Q: The target is chaperone SicP from Vibrio, perhaps only one domain of it, and the binder is a nanobody. Each chain is numbered sequentially as shown.
Target: MNHELLLNRLGEKLGLPLVFDQSNQCMLLLDEHLMVSIAPNDQDWMLRCMLTTVEPEIEGKTFKRALQLNHALNELGIGHIFYEESTRALIYQVRIHSPQNGDEIFEQLTEVVSQYEQLYTDFHQNNLSNEHVTSLGGVHYAD
Starting binder: EVQLVESGGGVVQPGGSLRLSCVASRIISNFKAMAWYRQTPGNQRDWLATIISSRIIFYADSVKGRFTVSRDNAKNTVYLQMNSLRPEDTALYYCRDIKNNYWGQGTLVTVSS

Predicted structure:
Amino acid sequence: MNHELLLNRLGEKLGLPLVFDQSNQCMLLLDEHLMVSIAPNDQDWMLRCMLTTVEPEIEGKTFKRALQLNHALNELGIGHIFYEESTRALIYQVRIHSPQNGDEIFEQLTEVVSQYEQLYTDFHQNNLSNEHVTSLGGVHYAD
Amino acid sequence: EVQLVESGGGVVQPGGSLRLSCVASRIISNFKAMAWYRQTPGNQRDWLATIISSRIIFYADSVKGRFTVSRDNAKNTVYLQMNSLRPEDTALYYCRDIKNNYWGQGTLVTVSS
């Protein structure tokens, strides 16, 4: 698999000249605040989306919410949230298995960004209340 | 299951404008990704634009600056505003629910002098 060719084809869809940097990552900034890292991993691509920095004053509520959201994400099969201690950040990560062409990658990226935006909104626009995680995505609309 | 119905197609002169609508039979969330495609006989469907939210929209180079996608979630509708139409824009236009891979039946746009 030629990861650079696939990234170039994705870039054509996005209207951006995409390249992997010296750390073998491609960084996207969408809507001025949604940050997505794309990195190849053997046959797969790993997408990492920055959700929030964990503030010490509300750390427990933040982790509890992340665990609740992970339960829903696991049931939907669309990635997971993990904590990166070095940056104190919650990251939404999705693995794209063995991508074959630019159309496939573009469609999977749009789905990931859609889910990412919902998760991002949960951590930035609301106090950390116990909302039902099914309202964050999928075919069932709960708002 | 979502049923998608496109409308607004018709015959228009070069340089003219049309607004296509795509109405969903069920509620479309604000974050649900929807796309517009077009197809001419004997060819694959061409991607035109994708809207993830009102603020995250991607366009194919062939239509950028001439076509605009928007959505009205209260009406379960996605729009395609087509300006500065050219004869090569003549095609059957489809909307698509990307996640579930649902397509509408299409609406015909003919641009002729």
Structures and binding effects alike are computed, the effects by scoring interfaces that a model generated; none is measured. The first mutant carries three mutations: I to Y at position 27 in CDR1, S to N at position 53 in CDR2 and K to Y at position 99 in CDR3. How does it compare with the starting design?

A: It is computed to be unfavorable, so the starting design remains the incumbent. There, the binder's S53 hydrogen-bonds to the target's E117 and K99 packs against the target's E111, while I27 has no steady contact. With all three changed, the model finds no placement it trusts, so no new contacts can be read. One likely factor is that Y99 removes a positive charge beside acidic E111, but the three mutations aren't separated.

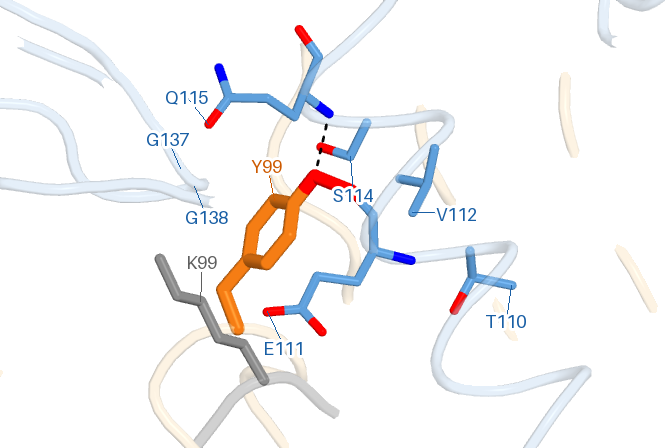
K to Y at position 99, with the old side chain in gray, the new one in orange and target residues including T110, E111 and S114 in blue. In every panel, a dashed line is a polar contact in that particular model; some don't hold up in repeat predictions, and the text doesn't count them.

Q: Take the starting design again, now with K to R at position 32 in CDR1 and N to R at position 100 in CDR3. What is predicted?

A: This mutant is computed to be neutral, and the incumbent stays. K32 only grazes the target's S114, whereas R32 forms a hydrogen bond to the target's Q115. Position 100 has no steady contact before or after. The new bond brings no predicted gain, perhaps because lysine and arginine are both long and positively charged, so little changes in kind.

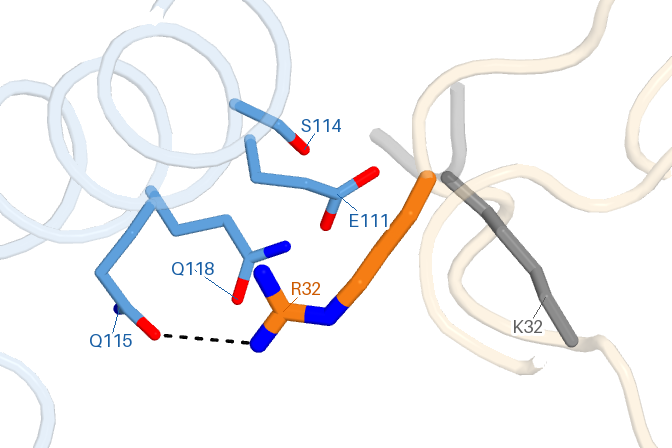
K to R at position 32, drawn with the target's E111, S114, Q115 and Q118.

Q: What about I to M at position 52 in CDR2, combined with N to W at position 100?

A: The pair is computed to be strongly unfavorable, and neither mutation is kept. In the incumbent, I52 packs against the target's T110, V113 and S114, while N100 touches nothing steadily. The mutant yields no reliable pose. Methionine is longer and more flexible than isoleucine, so it may fit this helix surface less well, but the bulky W100 could also be to blame.

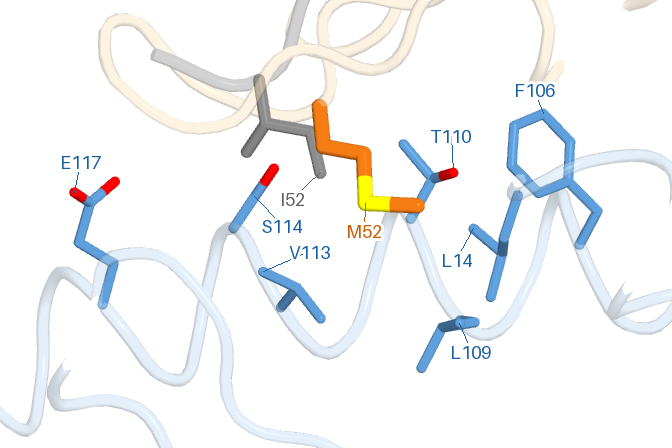
I to M at position 52, drawn with target residues including T110, V113 and S114.

Q: Now K to R at position 32 returns, this time with A to P at position 33, also in CDR1. Where does that lead?

A: It is computed to be favorable, so R32 and P33 are both carried forward in a new incumbent. R32 still makes only light contact, with the target's S114 and G138. The clearer change is at position 33: A33 merely brushes the target's T110, while P33 packs on T110 and S114. Proline's larger nonpolar surface plausibly helps. R32 was neutral in its earlier pairing, which points toward P33 without proving it.

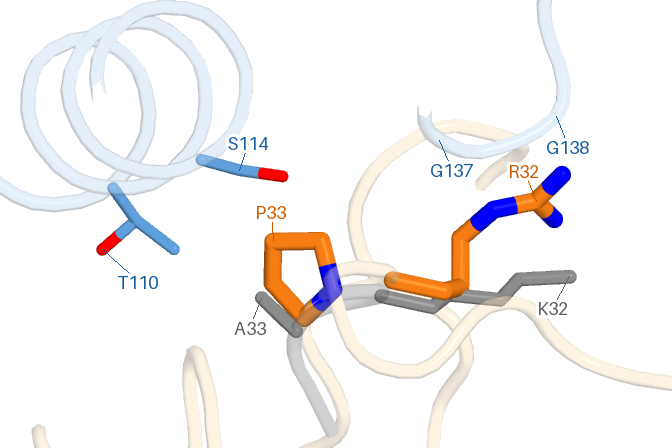
K to R at position 32 and A to P at position 33, drawn with the target's T110, S114, G137 and G138.

Q: On that incumbent, consider two CDR2 mutations: R to H at position 55 and F to I at position 58.

A: Together they are computed to be strongly unfavorable, and the incumbent holds. R55 packs on the target's D31 and forms a salt bridge with it; H55 keeps the packing but not the salt bridge. I58 still packs on the target's L14 and F106, as F58 does. Elsewhere, P33 loses its packing on T110. A plausible reason is that histidine, mostly uncharged at neutral pH, answers D31 less well than arginine, though the loss of the aromatic ring at 58 may matter too.

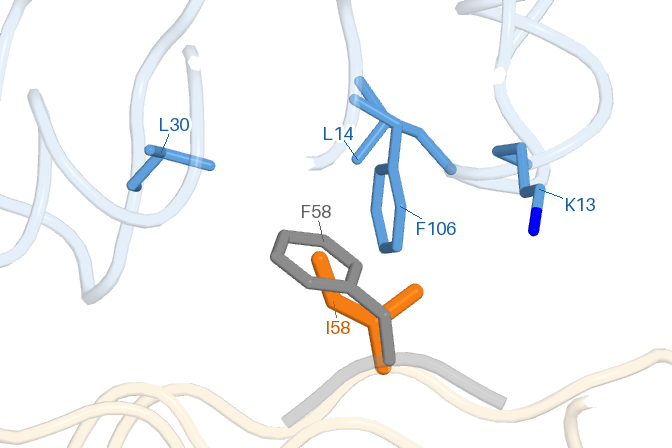
F to I at position 58, drawn with the target's K13, L14, L30 and F106.

Q: Next come N to R at position 30 and F to Y at position 31 in CDR1, plus I to V at position 52 in CDR2. What happens?

A: This mutant is computed to be favorable, and R30, Y31 and V52 all join the incumbent. The listed contacts don't explain the gain. Position 30 has no steady contact either way. Y31 keeps the backbone hydrogen bond to the target's S114 and the packing on E117 and Q118 that F31 had, and V52 still packs on T110, V113 and S114. The swaps at 31 and 52 are at least conservative: one aromatic for another, one branched nonpolar side chain for a slightly smaller one.

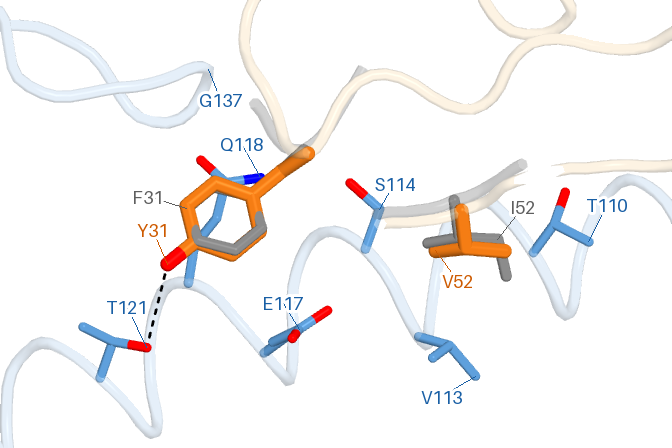
F to Y at position 31 and I to V at position 52, drawn with target residues including T110, S114, E117 and Q118.

Q: With those in place, what do S to V at position 29 in CDR1 and N to R at position 100 in CDR3 do?

A: They are computed to be favorable, and V29 and R100 are both carried forward. The local contacts give no obvious reason: S29 packs on the target's G138, V29 has no steady contact, and position 100 has none before or after. Other binder residues shift, though. P33 gains packing on the target's E111 and T50 gains packing on T110, while Y31 loses its packing on E117. That resettling may account for the gain, but neither mutation is isolated.

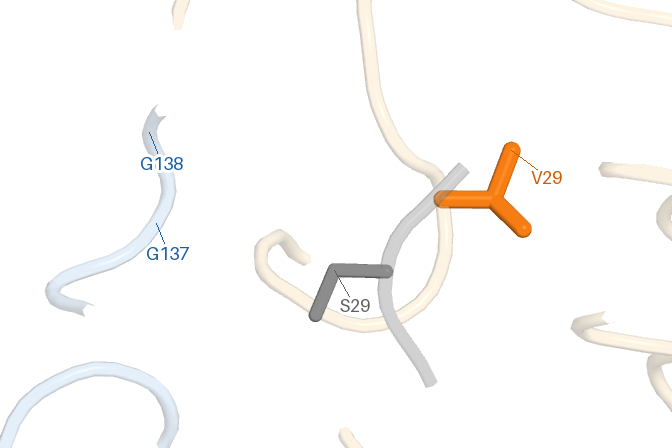
S to V at position 29, drawn with the target's G137 and G138.

Q: Now three mutations at once: Y to H at position 31, V to N at position 52 and R to W at position 55.

A: The mutant is computed to be strongly unfavorable, so none of them is kept. In the incumbent, Y31 makes a backbone hydrogen bond to the target's Q118 and packs on it, V52 packs on T110, V113 and S114, and R55 packs on D31. The mutant has no dependable pose to compare. Polar asparagine in place of nonpolar valine is one likely problem, but the other two changes are just as exposed to suspicion.

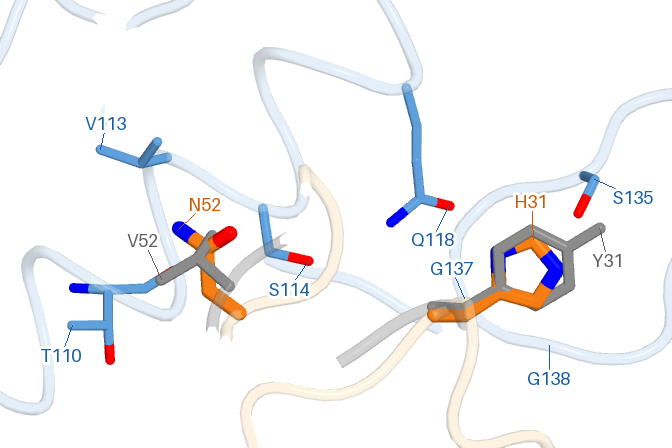
Y to H at position 31 and V to N at position 52, laid onto the earlier design's pose, with target residues including T110, V113, S114 and Q118.

Q: Consider R to S at position 55 and F to M at position 58 in CDR2, with K to N at position 99 in CDR3.

A: That combination is computed to be strongly unfavorable, and the incumbent stands. Its R55 packs on the target's D31, F58 packs on L14 and F106, and K99 lightly touches L76 and E111. No trustworthy arrangement emerges for the mutant. The changes at 55 and 99 both remove positive charge near acidic target residues, a plausible cost, while M58 gives up an aromatic ring. The shares can't be divided.

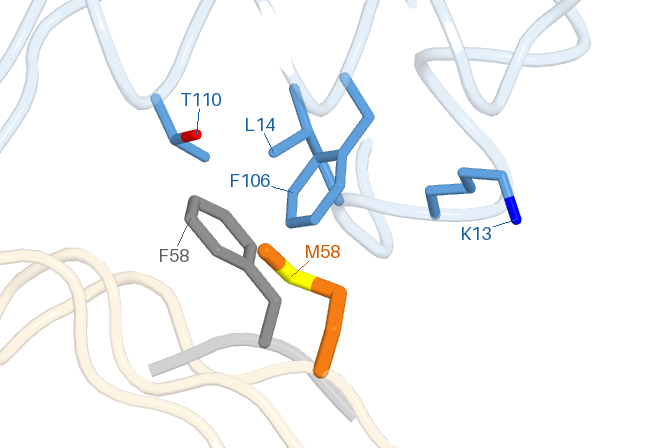
F to M at position 58, drawn with the target's K13, L14, F106 and T110.

Q: What if CDR1 changes at two neighbors, Y to L at position 31 and P back to A at position 33?

A: The prediction is strongly unfavorable, and Y31 and P33 stay. L31 only grazes the target's Q118, without the backbone hydrogen bond Y31 had. A33 still packs on T110 and gains a backbone hydrogen bond to E111, but no longer packs on E111 or S114. K99 does pack on E111 here, evidently without compensating. Both new side chains are smaller, so lost contact surface is the likely reason.

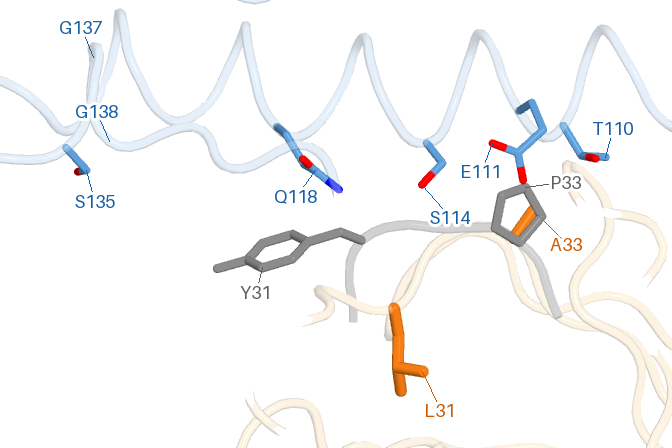
Y to L at position 31 and P to A at position 33, drawn with target residues including T110, E111, S114 and Q118.

Q: Another triple: R back to K at position 32, P to I at position 33 and T to D at position 50 in CDR2.

A: It is computed to be strongly unfavorable, leaving the incumbent unchanged. There, R32 barely reaches the target's S114, P33 packs on T110, E111 and S114, and T50 packs on F106 and T110. The model gives the mutant no convincing pose. D50 is a reasonable suspect, since it places a negative charge where the binder meets aromatic F106, with acidic E107 and E111 on the same target helix. I33 may contribute as well.

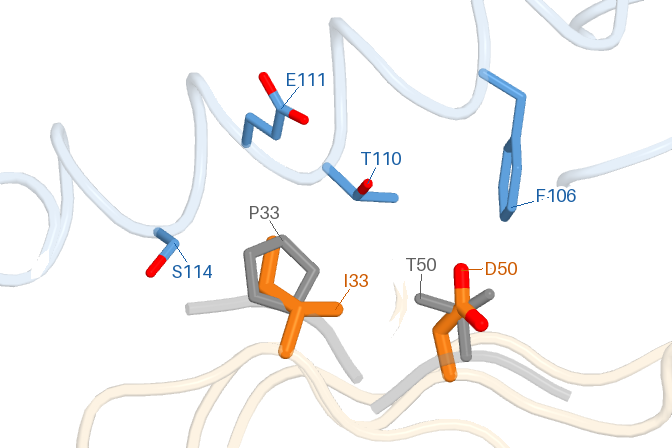
P to I at position 33 and T to D at position 50, drawn with the target's F106, T110, E111 and S114.

Q: Y to L at position 31 appears again, now with K to N at position 99. Does the new partner change the picture?

A: No, this mutant too is computed to be strongly unfavorable. Yet L31 has backbone hydrogen bonds to the target's S114 and Q118 and packs on Q118 and G138, and R32 gains a hydrogen bond to the backbone of G137 and packing on G138. On the other side, N99 has no steady contact, and S53 loses its hydrogen bond to E117. Leucine lacks tyrosine's ring and hydroxyl, which may matter, but the contact changes are mixed and don't settle it.

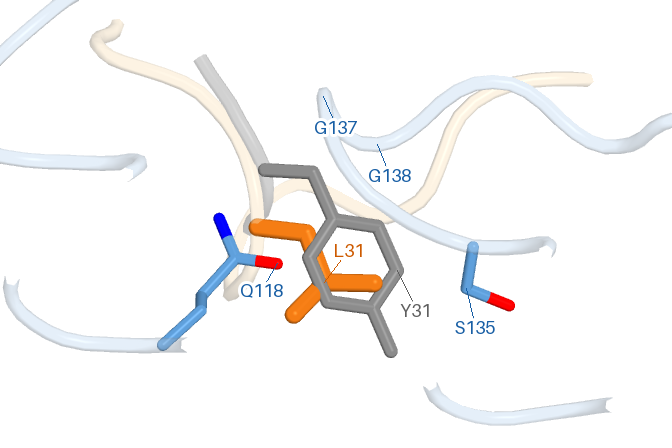
Y to L at position 31, drawn with the target's Q118, S135, G137 and G138.

Q: How about a larger aromatic, Y to W at position 31, alongside F to V at position 58?

A: The pair is computed to be strongly unfavorable, and the incumbent is kept. Y31's contacts with the target's Q118 and F58's packing on L14 and F106 have no readable counterpart, because the mutant's pose is too uncertain. Size is a plausible reason at both sites: tryptophan is bulkier than tyrosine, and valine much smaller than phenylalanine. Which matters more is unresolved.

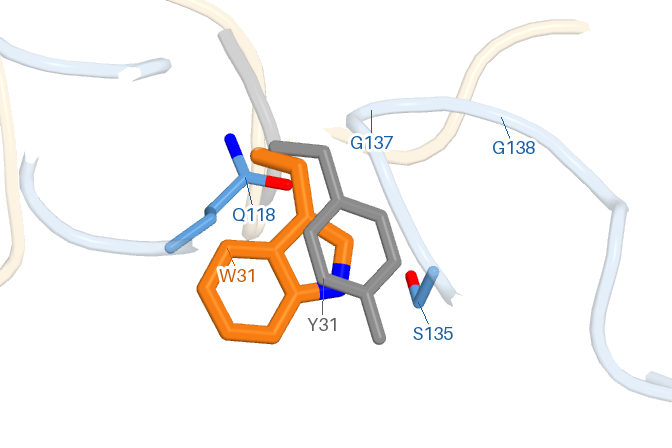
Y to W at position 31, laid onto the earlier design's pose, with the target's Q118, S135, G137 and G138.

Q: Now two charged side chains: Y to D at position 31 and K to R at position 99.

A: They are computed to be unfavorable, so neither is adopted. The new contacts look good on paper. D31 packs on the target's G137 and G138 and hydrogen-bonds to the backbone of G138; R99 packs on E111 and G137, forms a salt bridge with E111 and hydrogen-bonds to the backbone of G137. What disappears is Y31's contact with Q118. Replacing a large aromatic with a small acidic side chain may cost more than these contacts return.

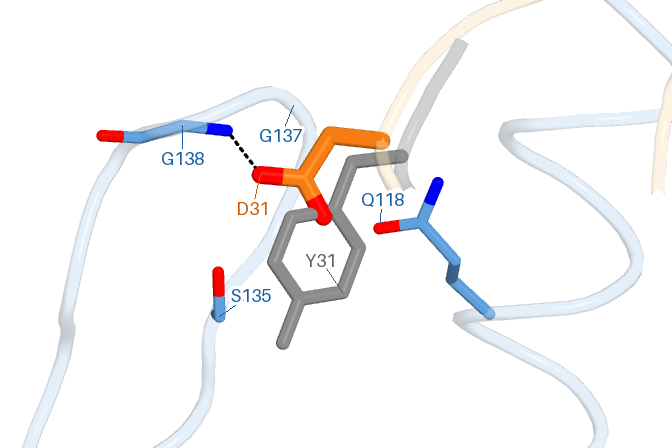
Y to D at position 31, drawn with the target's Q118, S135, G137 and G138.

Q: What about V to T at position 52 with K to Y at position 99?

A: This mutant is computed to be strongly unfavorable, and V52 and K99 remain. V52 packs on the target's T110, V113 and S114, and K99 touches L76 and E111 lightly; the mutant offers no reliable pose in their place. Threonine is close to valine in size but carries a hydroxyl, so polarity at a nonpolar contact is a plausible cost. Y99 may share the blame.

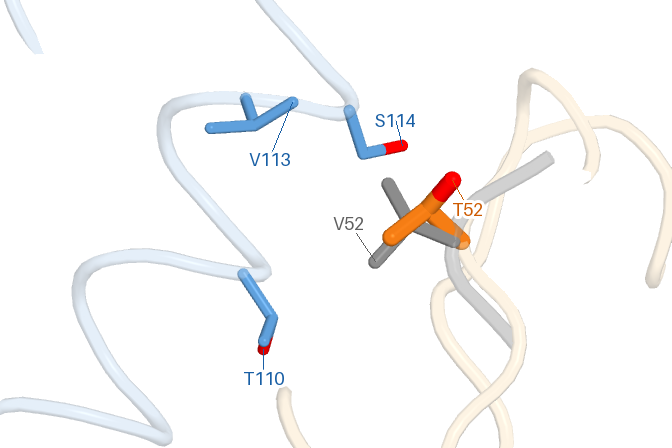
V to T at position 52, laid onto the earlier design's pose, with the target's T110, V113 and S114.

Q: And T to I at position 50 with R to Y at position 96 in CDR3?

A: The outcome is computed to be strongly unfavorable, and the incumbent is unchanged. I50 packs on the target's F106 and T110 just as T50 does, and Y31 even gains packing on G138. R96, however, has a salt bridge with the target's E107, while Y96 barely touches that residue. Losing this charge pairing is the likeliest reason, though I50 isn't tested alone.

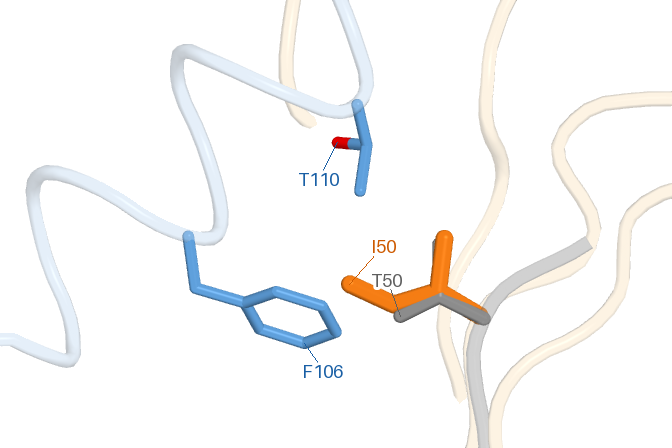
T to I at position 50, drawn with the target's F106 and T110.

Q: Which design is best overall, and what does it contain?

A: It is the incumbent with V29, R30, Y31, R32, P33, V52 and R100, computed to be strongly favorable relative to the starting design.
Best design: EVQLVESGGGVVQPGGSLRLSCVASRIIVRYRPMAWYRQTPGNQRDWLATIVSSRIIFYADSVKGRFTVSRDNAKNTVYLQMNSLRPEDTALYYCRDIKRNYWGQGTLVTVSS

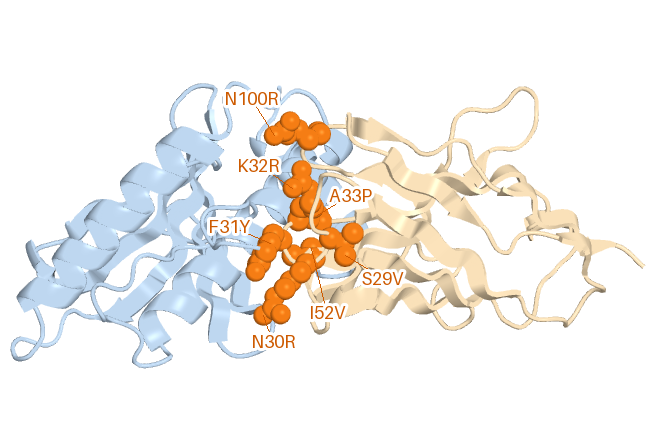
The whole final complex, with the target in pale blue, the binder in pale orange and the side chains that differ from the start as orange spheres.

Q: What, then, does this target want from a binder?

A: The predictions favor a nonpolar center with charged contacts around it. At position 52, a compact branched side chain, V or I, suits the target's T110, V113 and S114; M, N and T all appear in unfavorable mutants. At 58, keep F against L14 and F106, since I, M and V all coincide with large predicted losses. P at 33 looks better than A or I, and T at 50 is safer than D or I. W47 also packs on K13 and F106, but is never varied.

At 31, the predictions favor Y, with F a workable starting point; H, L, W and D all fare badly in combination. Around the center, R55 faces D31 and R96 faces E107, so positive charge is worth keeping at both. K99 near E111 is best left alone, though even R fails there alongside D31, so charge isn't the whole story. S53 is worth retaining for its hydrogen bond to E117. Most of these mutations are tested together, so each lesson is a lead, not a proven rule.